# Interface edits in a minibinder against a PPOX class F420-dependent oxidoreductase

The target was a PPOX class F420-dependent oxidoreductase from Chloroflexota.

Target sequence: MSQHTVPTSIQELCMRSGCSHTVLLTSFRRDGRGIGTPVGMMSIDNKLYFMTSTSTWKAKRIAHTPHVQLALCTYQGKVLGPAVDGTALRLMGAKAKQARKWICVGLFGFLMNLFYILRYPGDKTAIYEVSLQSY

Starting binder sequence: SEERRRLLQKLSNLVDMGQRALYERKGYEELIAKQAEAISQLKSYLRKNPGDKEMRRKLGALIAMKRIFEKFLAKQRAQ

A model of the two together, with the target as the first chain:
Amino acid sequence: MSQHTVPTSIQELCMRSGCSHTVLLTSFRRDGRGIGTPVGMMSIDNKLYFMTSTSTWKAKRIAHTPHVQLALCTYQGKVLGPAVDGTALRLMGAKAKQARKWICVGLFGFLMNLFYILRYPGDKTAIYEVSLQSY
Amino acid sequence: SEERRRLLQKLSNLVDMGQRALYERKGYEELIAKQAEAISQLKSYLRKNPGDKEMRRKLGALIAMKRIFEKFLAKQRAQ
């Protein structure tokens, strides 16, 4: 079946609901400069979901400027496909709880949550939904 | 404390190693060995600092992570 192939673009990733990949998430400073950070994202119904600590600079940048750019990347941040524009929305309440369940489902999700626990303090988690601009 | 800060840095480095190992599907033995060393150090730290709930939570996560990577290594060797 074709689900054995690795996505080659963000659009292809979004079409594969339940699929996850490392994405180079570019968030923007107030002066317009973009800063890319590799982030694991889960695709559900043509949207991408990720979590990060509220203390990170990416979370602070998105709070000011919700426009982001996304490109598939290696775990180290090497870009594997074209960048696309999107909008990152911080989810709250029930929507955030549901998205966290999607992000953490299965063995891969469980393991990503363990990485998160090891890397970040046990304080607040921000959950984001990313919508593609041109999709 | 200095010991706590050093352990936090080591844990962050182990996350990087773990992510690399998953992507490249190699290096599990070295990773598992370093995870075991960190577990030992974290246990020693927690004996001296039994009220550190945050570091105890990280110990649990590291033990679970090592168990998962041990499964990955075992599957890789089953040929």
């Amino acid at each position: 079946m074709s689900q054995h192939t690795v996505p080659t673009s963000i659009q292809e990733l979004c079409m594969r609901s339940g699929c996850s990949h490392t994405v180079l998430l570019t968030s923007f400073r107030r002066d317009g400069r973009g800063i890319g950070t590799p982030v694991g994202m889960m695709s559900i119904d043509n949207k991408l979901y990720f979590m990060t600590s509220t203390s990170t600079w990416k979370a602070k940048r998105i709070a000011h400027t919700p426009h982001v750019q996304l490109a598939l990347c290696t775990y180290q941040g090497k870009v594997l496909g074209p960048a696309v524009d999107g909008t990152a929305l911080r989810l709250m309440g029930a929507k955030a709880k549901q998205a966290r369940k999607w992000i953490c489902v299965g063995l891969f999700g469980f393991l990503m949550n363990l990485f998160y626990i090891l890397r970040y303090p046990g304080d607040k988690t921000a959950i984001y939904e990313v919508s593609l601009q041109s999709y | 404390s200095e010991e706590r800060r050093r352990l936090l840095q080591k844990l962050s480095n182990l996350v990087d190693m773990g992510q690399r190992a998953l992507y490249e599907r190699k290096g599990y033995e070295e990773l598992i060995a370093k995870q075991a060393e960190a577990i030992s150090q974290l246990k020693s730290y927690l004996r001296k600092n039994p009220g550190d709930k945050e570091m105890r939570r990280k110990l649990g996560a590291l033990i679970a992570m090592k168990r998962i990577f041990e499964k990955f290594l075992a599957k890789q060797r089953a040929q």

All structures and binding outcomes described here came from computational prediction, and none was measured.

## Contacts along the first and third helices

The first variant combined R to W at position 20 with K to F at position 58, and its predicted interaction with the target was greatly weakened. Binder R20, on helix 1, had hydrogen-bonded to target Y75, while binder K58, on helix 3, had bonded to the backbone of target I117, L118 and Y120. Phenylalanine cannot donate such bonds, a possible reason why no reliable pose emerged. The starting design remained the baseline.

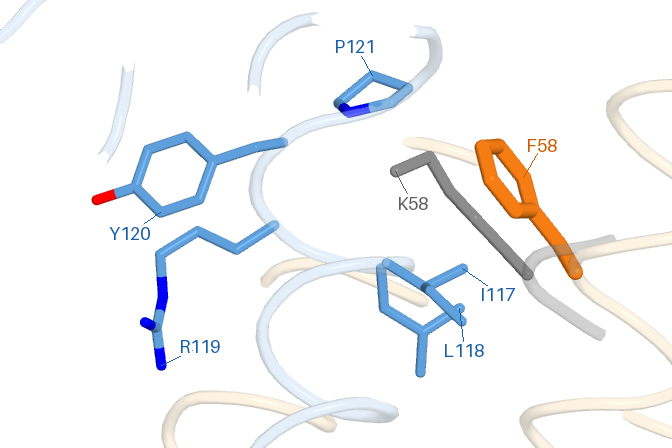
K to F at position 58 beside target I117, L118 and Y120, with the old side chain gray, the new one orange and target residues blue. Only one of the repeated predictions is pictured each time, with dashes for its possible hydrogen bonds; only those that persist from model to model count as bonds in the text.

Owing to D to M at position 16 and M to R at position 65, the modelled complex weakened sharply. Binder D16 had formed a salt bridge with target R119, and binder M65 had rested against target L114, F115 and L118. The variant could not be placed with confidence, plausibly because it both removed a charge pair and brought a charge to a hydrophobic patch.

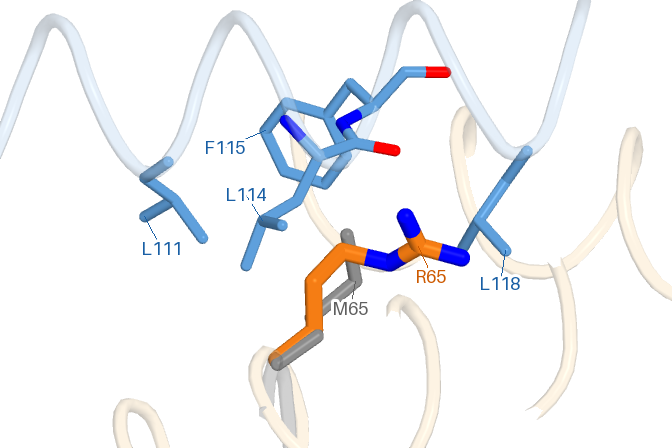
M to R at position 65, overlaid on the baseline pose near target L114, F115 and L118.

Predicted binding by the variant with I to R at position 39 and E to D at position 54 surpassed that of the baseline. Position 39, on helix 2, made no persistent target contact in either form. Binder E54 had lain against target P121, whereas the shorter D54 hydrogen-bonded to the backbone of target G122. Binder Y23 and A61 gained contacts with target F108 and L114, respectively, although binder K58 lost its bond to target L118. The aspartate seemed the likelier contributor but was not tested alone, and both edits entered the baseline.

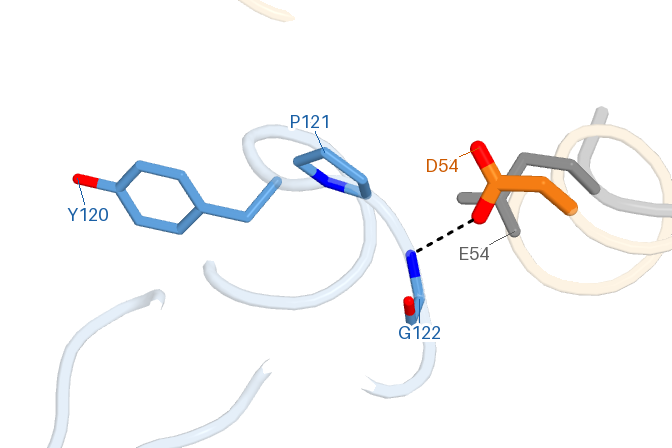
E to D at position 54 beside target Y120, P121 and G122.

Introducing K to Y at position 58 and F to Y at position 72 produced far looser predicted binding than the baseline. Binder K58 had bonded to the backbone of target I117 and Y120, and binder F72 had touched target L107 and L111. With no dependable pose, any cost of losing the amine, or of placing a hydroxyl among leucines, remained an inference.

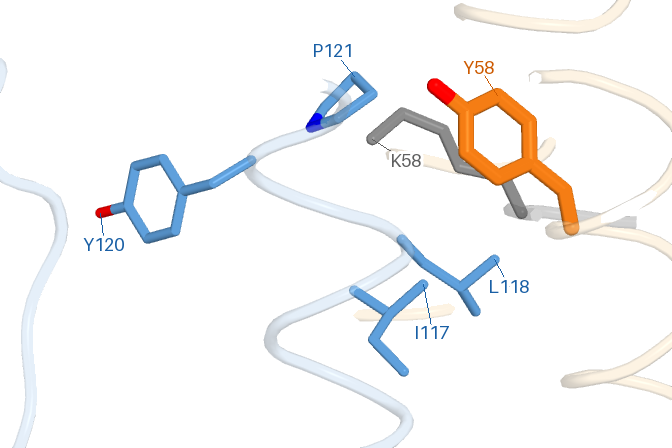
K to Y at position 58 beside target I117, L118 and Y120.

## Helix 1 and the target's aromatic residues

In the variant with L to K at position 11 and Q to F at position 19, the computed interaction was much weakened. Binder L11 had contacted target L118, and binder Q19 had met target F115. No credible pose was found; a charge beside the target leucine or an oversized ring at position 19 might have been responsible.

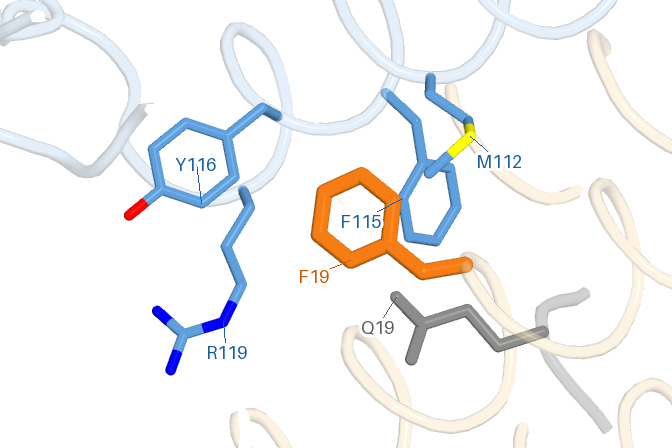
Q to F at position 19 near target M112, F115 and R119.

With R to H at position 20 and L to R at position 22, the predicted complex weakened. Position 20 merely exchanged a glancing contact with target Y75 for one with Q76. Binder L22, however, had packed against target F108 and L111, and arginine found no lasting partner, suggesting that charge suited this surface poorly. Binder Y23 and F69 also lost packing against the target's aromatic residues.

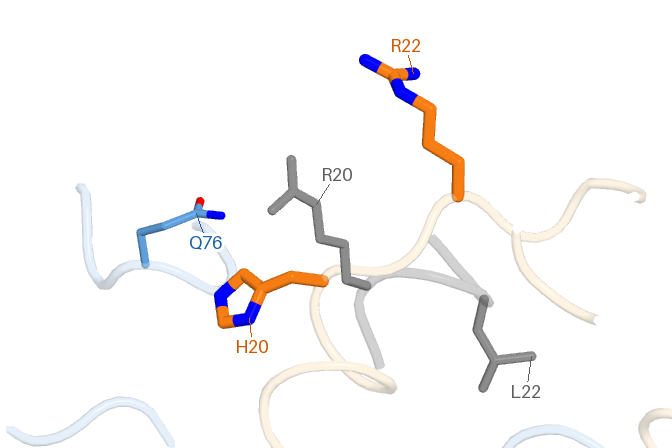
L to R at position 22 and R to H at position 20, with target Q76 and the old binder overlaid on the new pose.

Modelled binding by the variant carrying G to A at position 18 and Q to E at position 19 trailed that of the baseline. Binder A18 packed against target F115, which glycine had only grazed, and binder E19 kept F115 while adding target Y75 and a salt bridge to R119. These gains were perhaps outweighed elsewhere, since binder S12 lost its hydrogen bond to target R119, and binder Y23 and A61 parted from target F108 and L114.

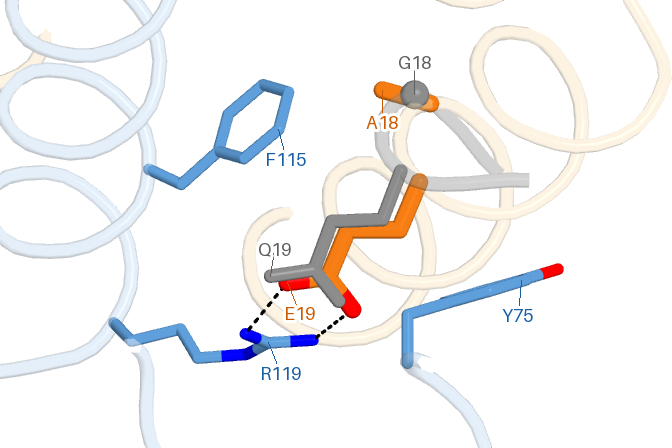
Q to E at position 19 and G to A at position 18, facing target Y75, F115 and R119.

Together, Q to L at position 19 and L to Q at position 22 produced tighter predicted binding than the baseline. Where binder Q19 had met only target F115, leucine also reached Y75 and M112, apparently filling this hydrophobic site more fully. Binder Q22, polar but uncharged, preserved the packing against target F108 and L111. Both edits were carried forward, their separate contributions unresolved.

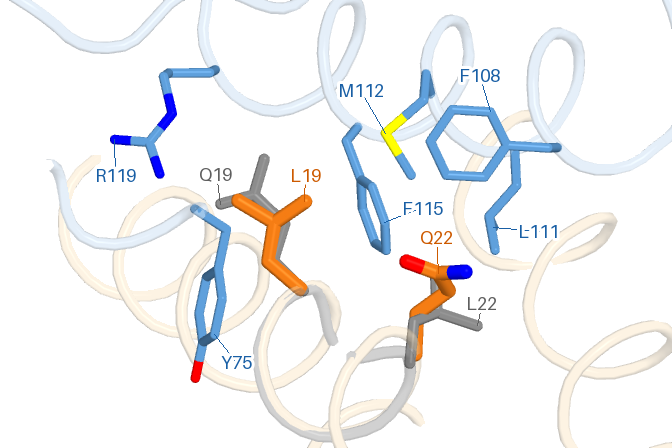
L to Q at position 22 and Q to L at position 19 among target Y75, F108, L111, M112 and F115.

In the variant with Y to F at position 23 and R to K at position 25, the predicted interaction was strengthened. Binder F23 lay against target Y75 and F108 just as tyrosine had, and position 25, in a loop, had no stable target contact before or after. The contacts therefore did not explain the gain. This variant became the baseline.

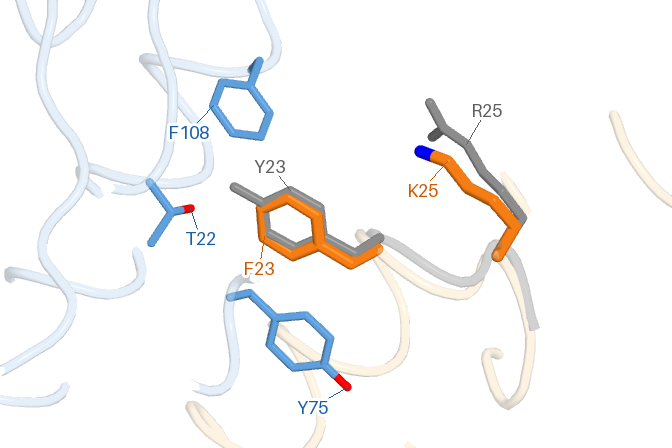
Y to F at position 23 and R to K at position 25, with target T22, Y75 and F108.

Following L to K at position 19 and R to K at position 67, the computed complex weakened markedly. Binder K19 retained target F115 but gave up Y75 and M112, and its positive charge sat close to target R119. Binder F23 also lost target F108. Because position 67 engaged the target in neither form, repulsion and lost packing at position 19 were the more probable causes.

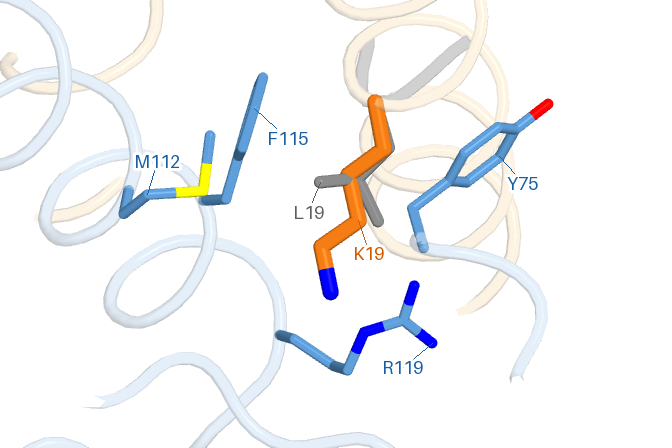
L to K at position 19 near target Y75, M112, F115 and R119.

## The surface around target L118

Predicted binding with L to A at position 11 and L to E at position 62 fell far behind that of the baseline. Binder L11 had only brushed target L118, whereas binder L62 had packed against it. No trustworthy pose resulted, possibly reflecting the cost of burying a carboxylate against leucine.

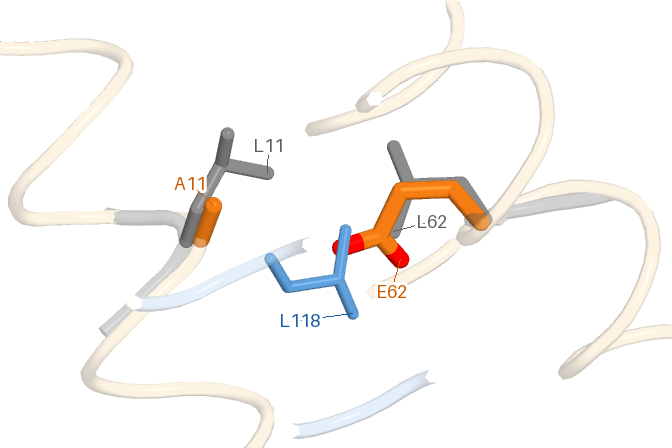
L to E at position 62 and L to A at position 11, overlaid on the baseline pose beside target L118.

Pairing L to A at position 11 with A to H at position 61 gave much looser modelled binding than the baseline. The small binder A61 had fitted against target I117 and L118. The variant adopted a different pose, in which binder H61 met target R119 and position 11 lost its faint contact. Histidine may have been too bulky, although the position 11 edit, shared with the previous variant, could have contributed to both results.

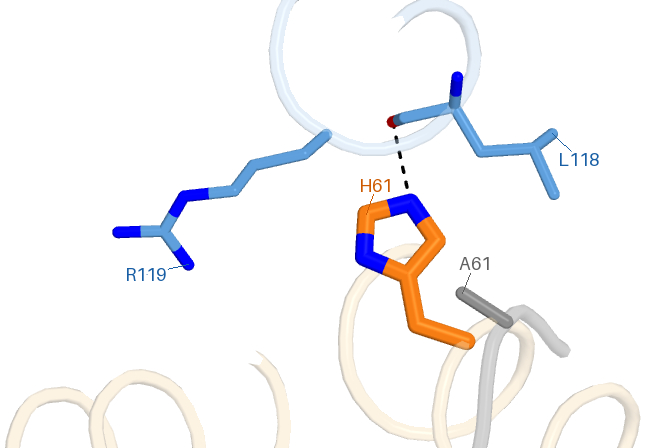
A to H at position 61 near target L118 and R119, with the old binder overlaid on the new pose.

## The edges of the interface

In the variant with R to W at position 20 and F to Y at position 23, the predicted interaction was severely weakened. Binder R20 had skimmed target Y75 and binder F23 had packed against target Y75 and F108, but neither replacement held a contact. Binder L19 and E24 also lost target Y75, and binder Q22 lost target L111, though binder M65 gained target L114. Since tyrosine had packed at position 23 in earlier baselines, the tryptophan or the combination was the likelier cause.

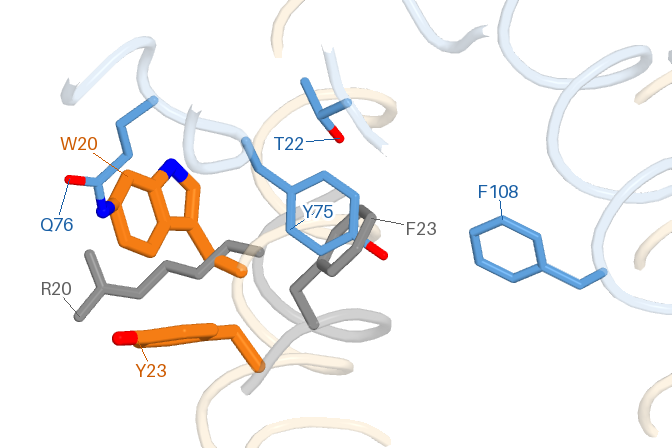
F to Y at position 23 and R to W at position 20, with target Y75, Q76 and F108.

Owing to K to D at position 58 and F to M at position 69, the modelled complex weakened greatly, and its pose became uncertain. Aspartate could not donate the hydrogen bonds that lysine had made to the target backbone. Methionine also removed a ring that had rested on target L111 and F115, so either edit might have mattered.

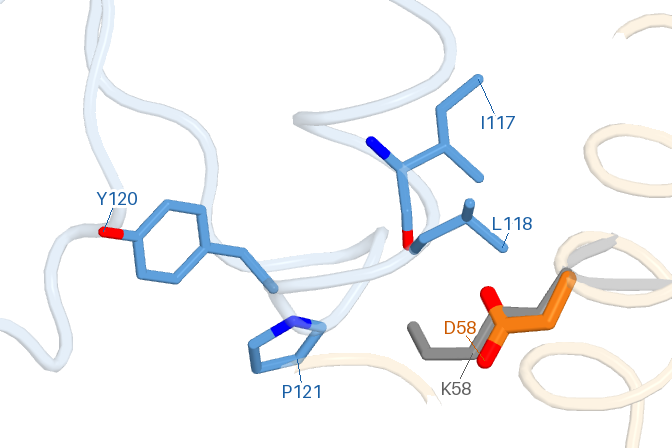
K to D at position 58, overlaid on the baseline pose beside target I117, L118 and Y120.

Computed binding by the variant with I to M at position 68 and F to I at position 72 trailed the baseline by a wide margin. Binder M68 kept isoleucine's contacts with target L107, F110 and L111, but binder I72 lost the ring's contact with target L107, perhaps for lack of reach. On helix 1, binder Q22 and F23 lost target F108, and binder E24 lost its hydrogen bond to target Y75.

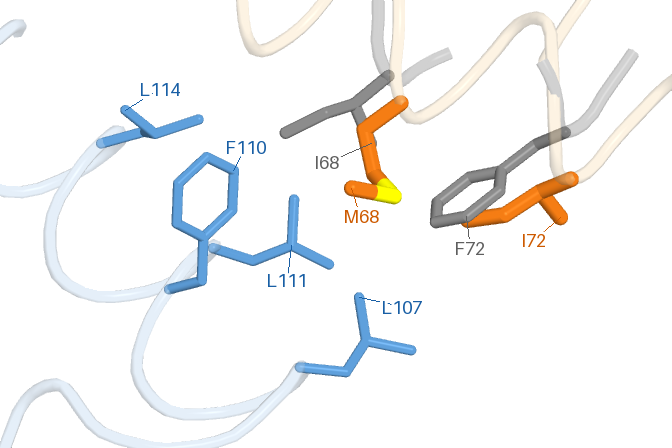
I to M at position 68 and F to I at position 72, facing target L107, F110 and L111.

Compared with the baseline, D to Y at position 54 with K to V at position 58 produced far looser predicted binding. Binder D54 and K58 had both hydrogen-bonded to the target backbone, the former at G122 and the latter at I117 and Y120. Removing both anchors plausibly explained the absence of a reliable pose.

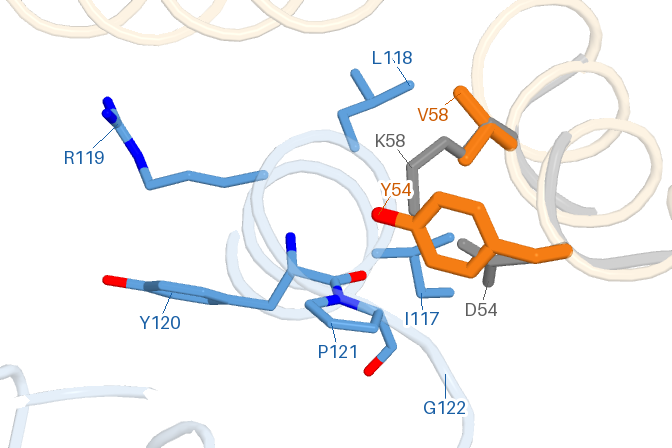
K to V at position 58 and D to Y at position 54, overlaid on the baseline pose along target I117 to G122.

## The interface as a whole

The best design was the baseline established by Y to F at position 23 and R to K at position 25, which also carried binder L19, Q22, R39 and D54. Its interface was confidently modelled, and its predicted binding far exceeded that of the starting design.

Final binder sequence: SEERRRLLQKLSNLVDMGLRAQFEKKGYEELIAKQAEARSQLKSYLRKNPGDKDMRRKLGALIAMKRIFEKFLAKQRAQ

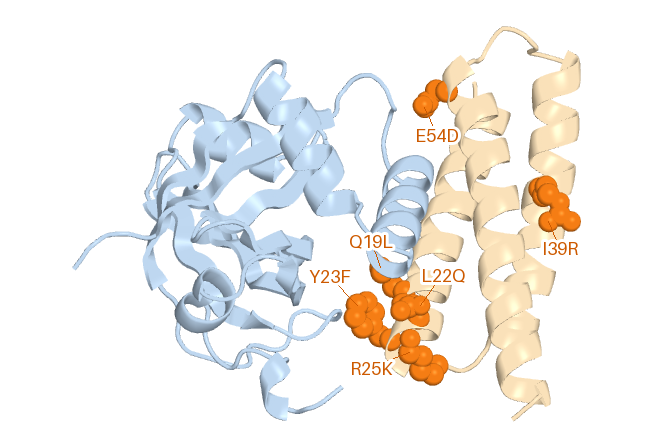
The final complex, with the target pale blue, the binder pale orange and side chains that differ from the start as orange spheres.

The predictions favored a largely hydrophobic face spread over two binder helices. On helix 1, V15, L19 and F23 covered target Y75, F108, M112, F115 and L118, with uncharged Q22 alongside. On helix 3, a small A61 and nonpolar L62 and M65 gathered around target L118, while binder I68 and the rings of F69 and F72 extended the packing toward target L111 and L107. Polar anchors bordered this face: binder S12 and acidic D16 engaged target R119, and binder D54 and K58 bonded to the backbone where the target helix ended in a loop.

The predictions disfavored charge at binder positions 19, 22, 62 and 65, bulky rings at 19, 20 and 61, and replacement of L11 or F72, although each of these lessons was inferred from paired edits. The most consistent preference was for lysine at position 58, since every variant that replaced it lost a reliable pose.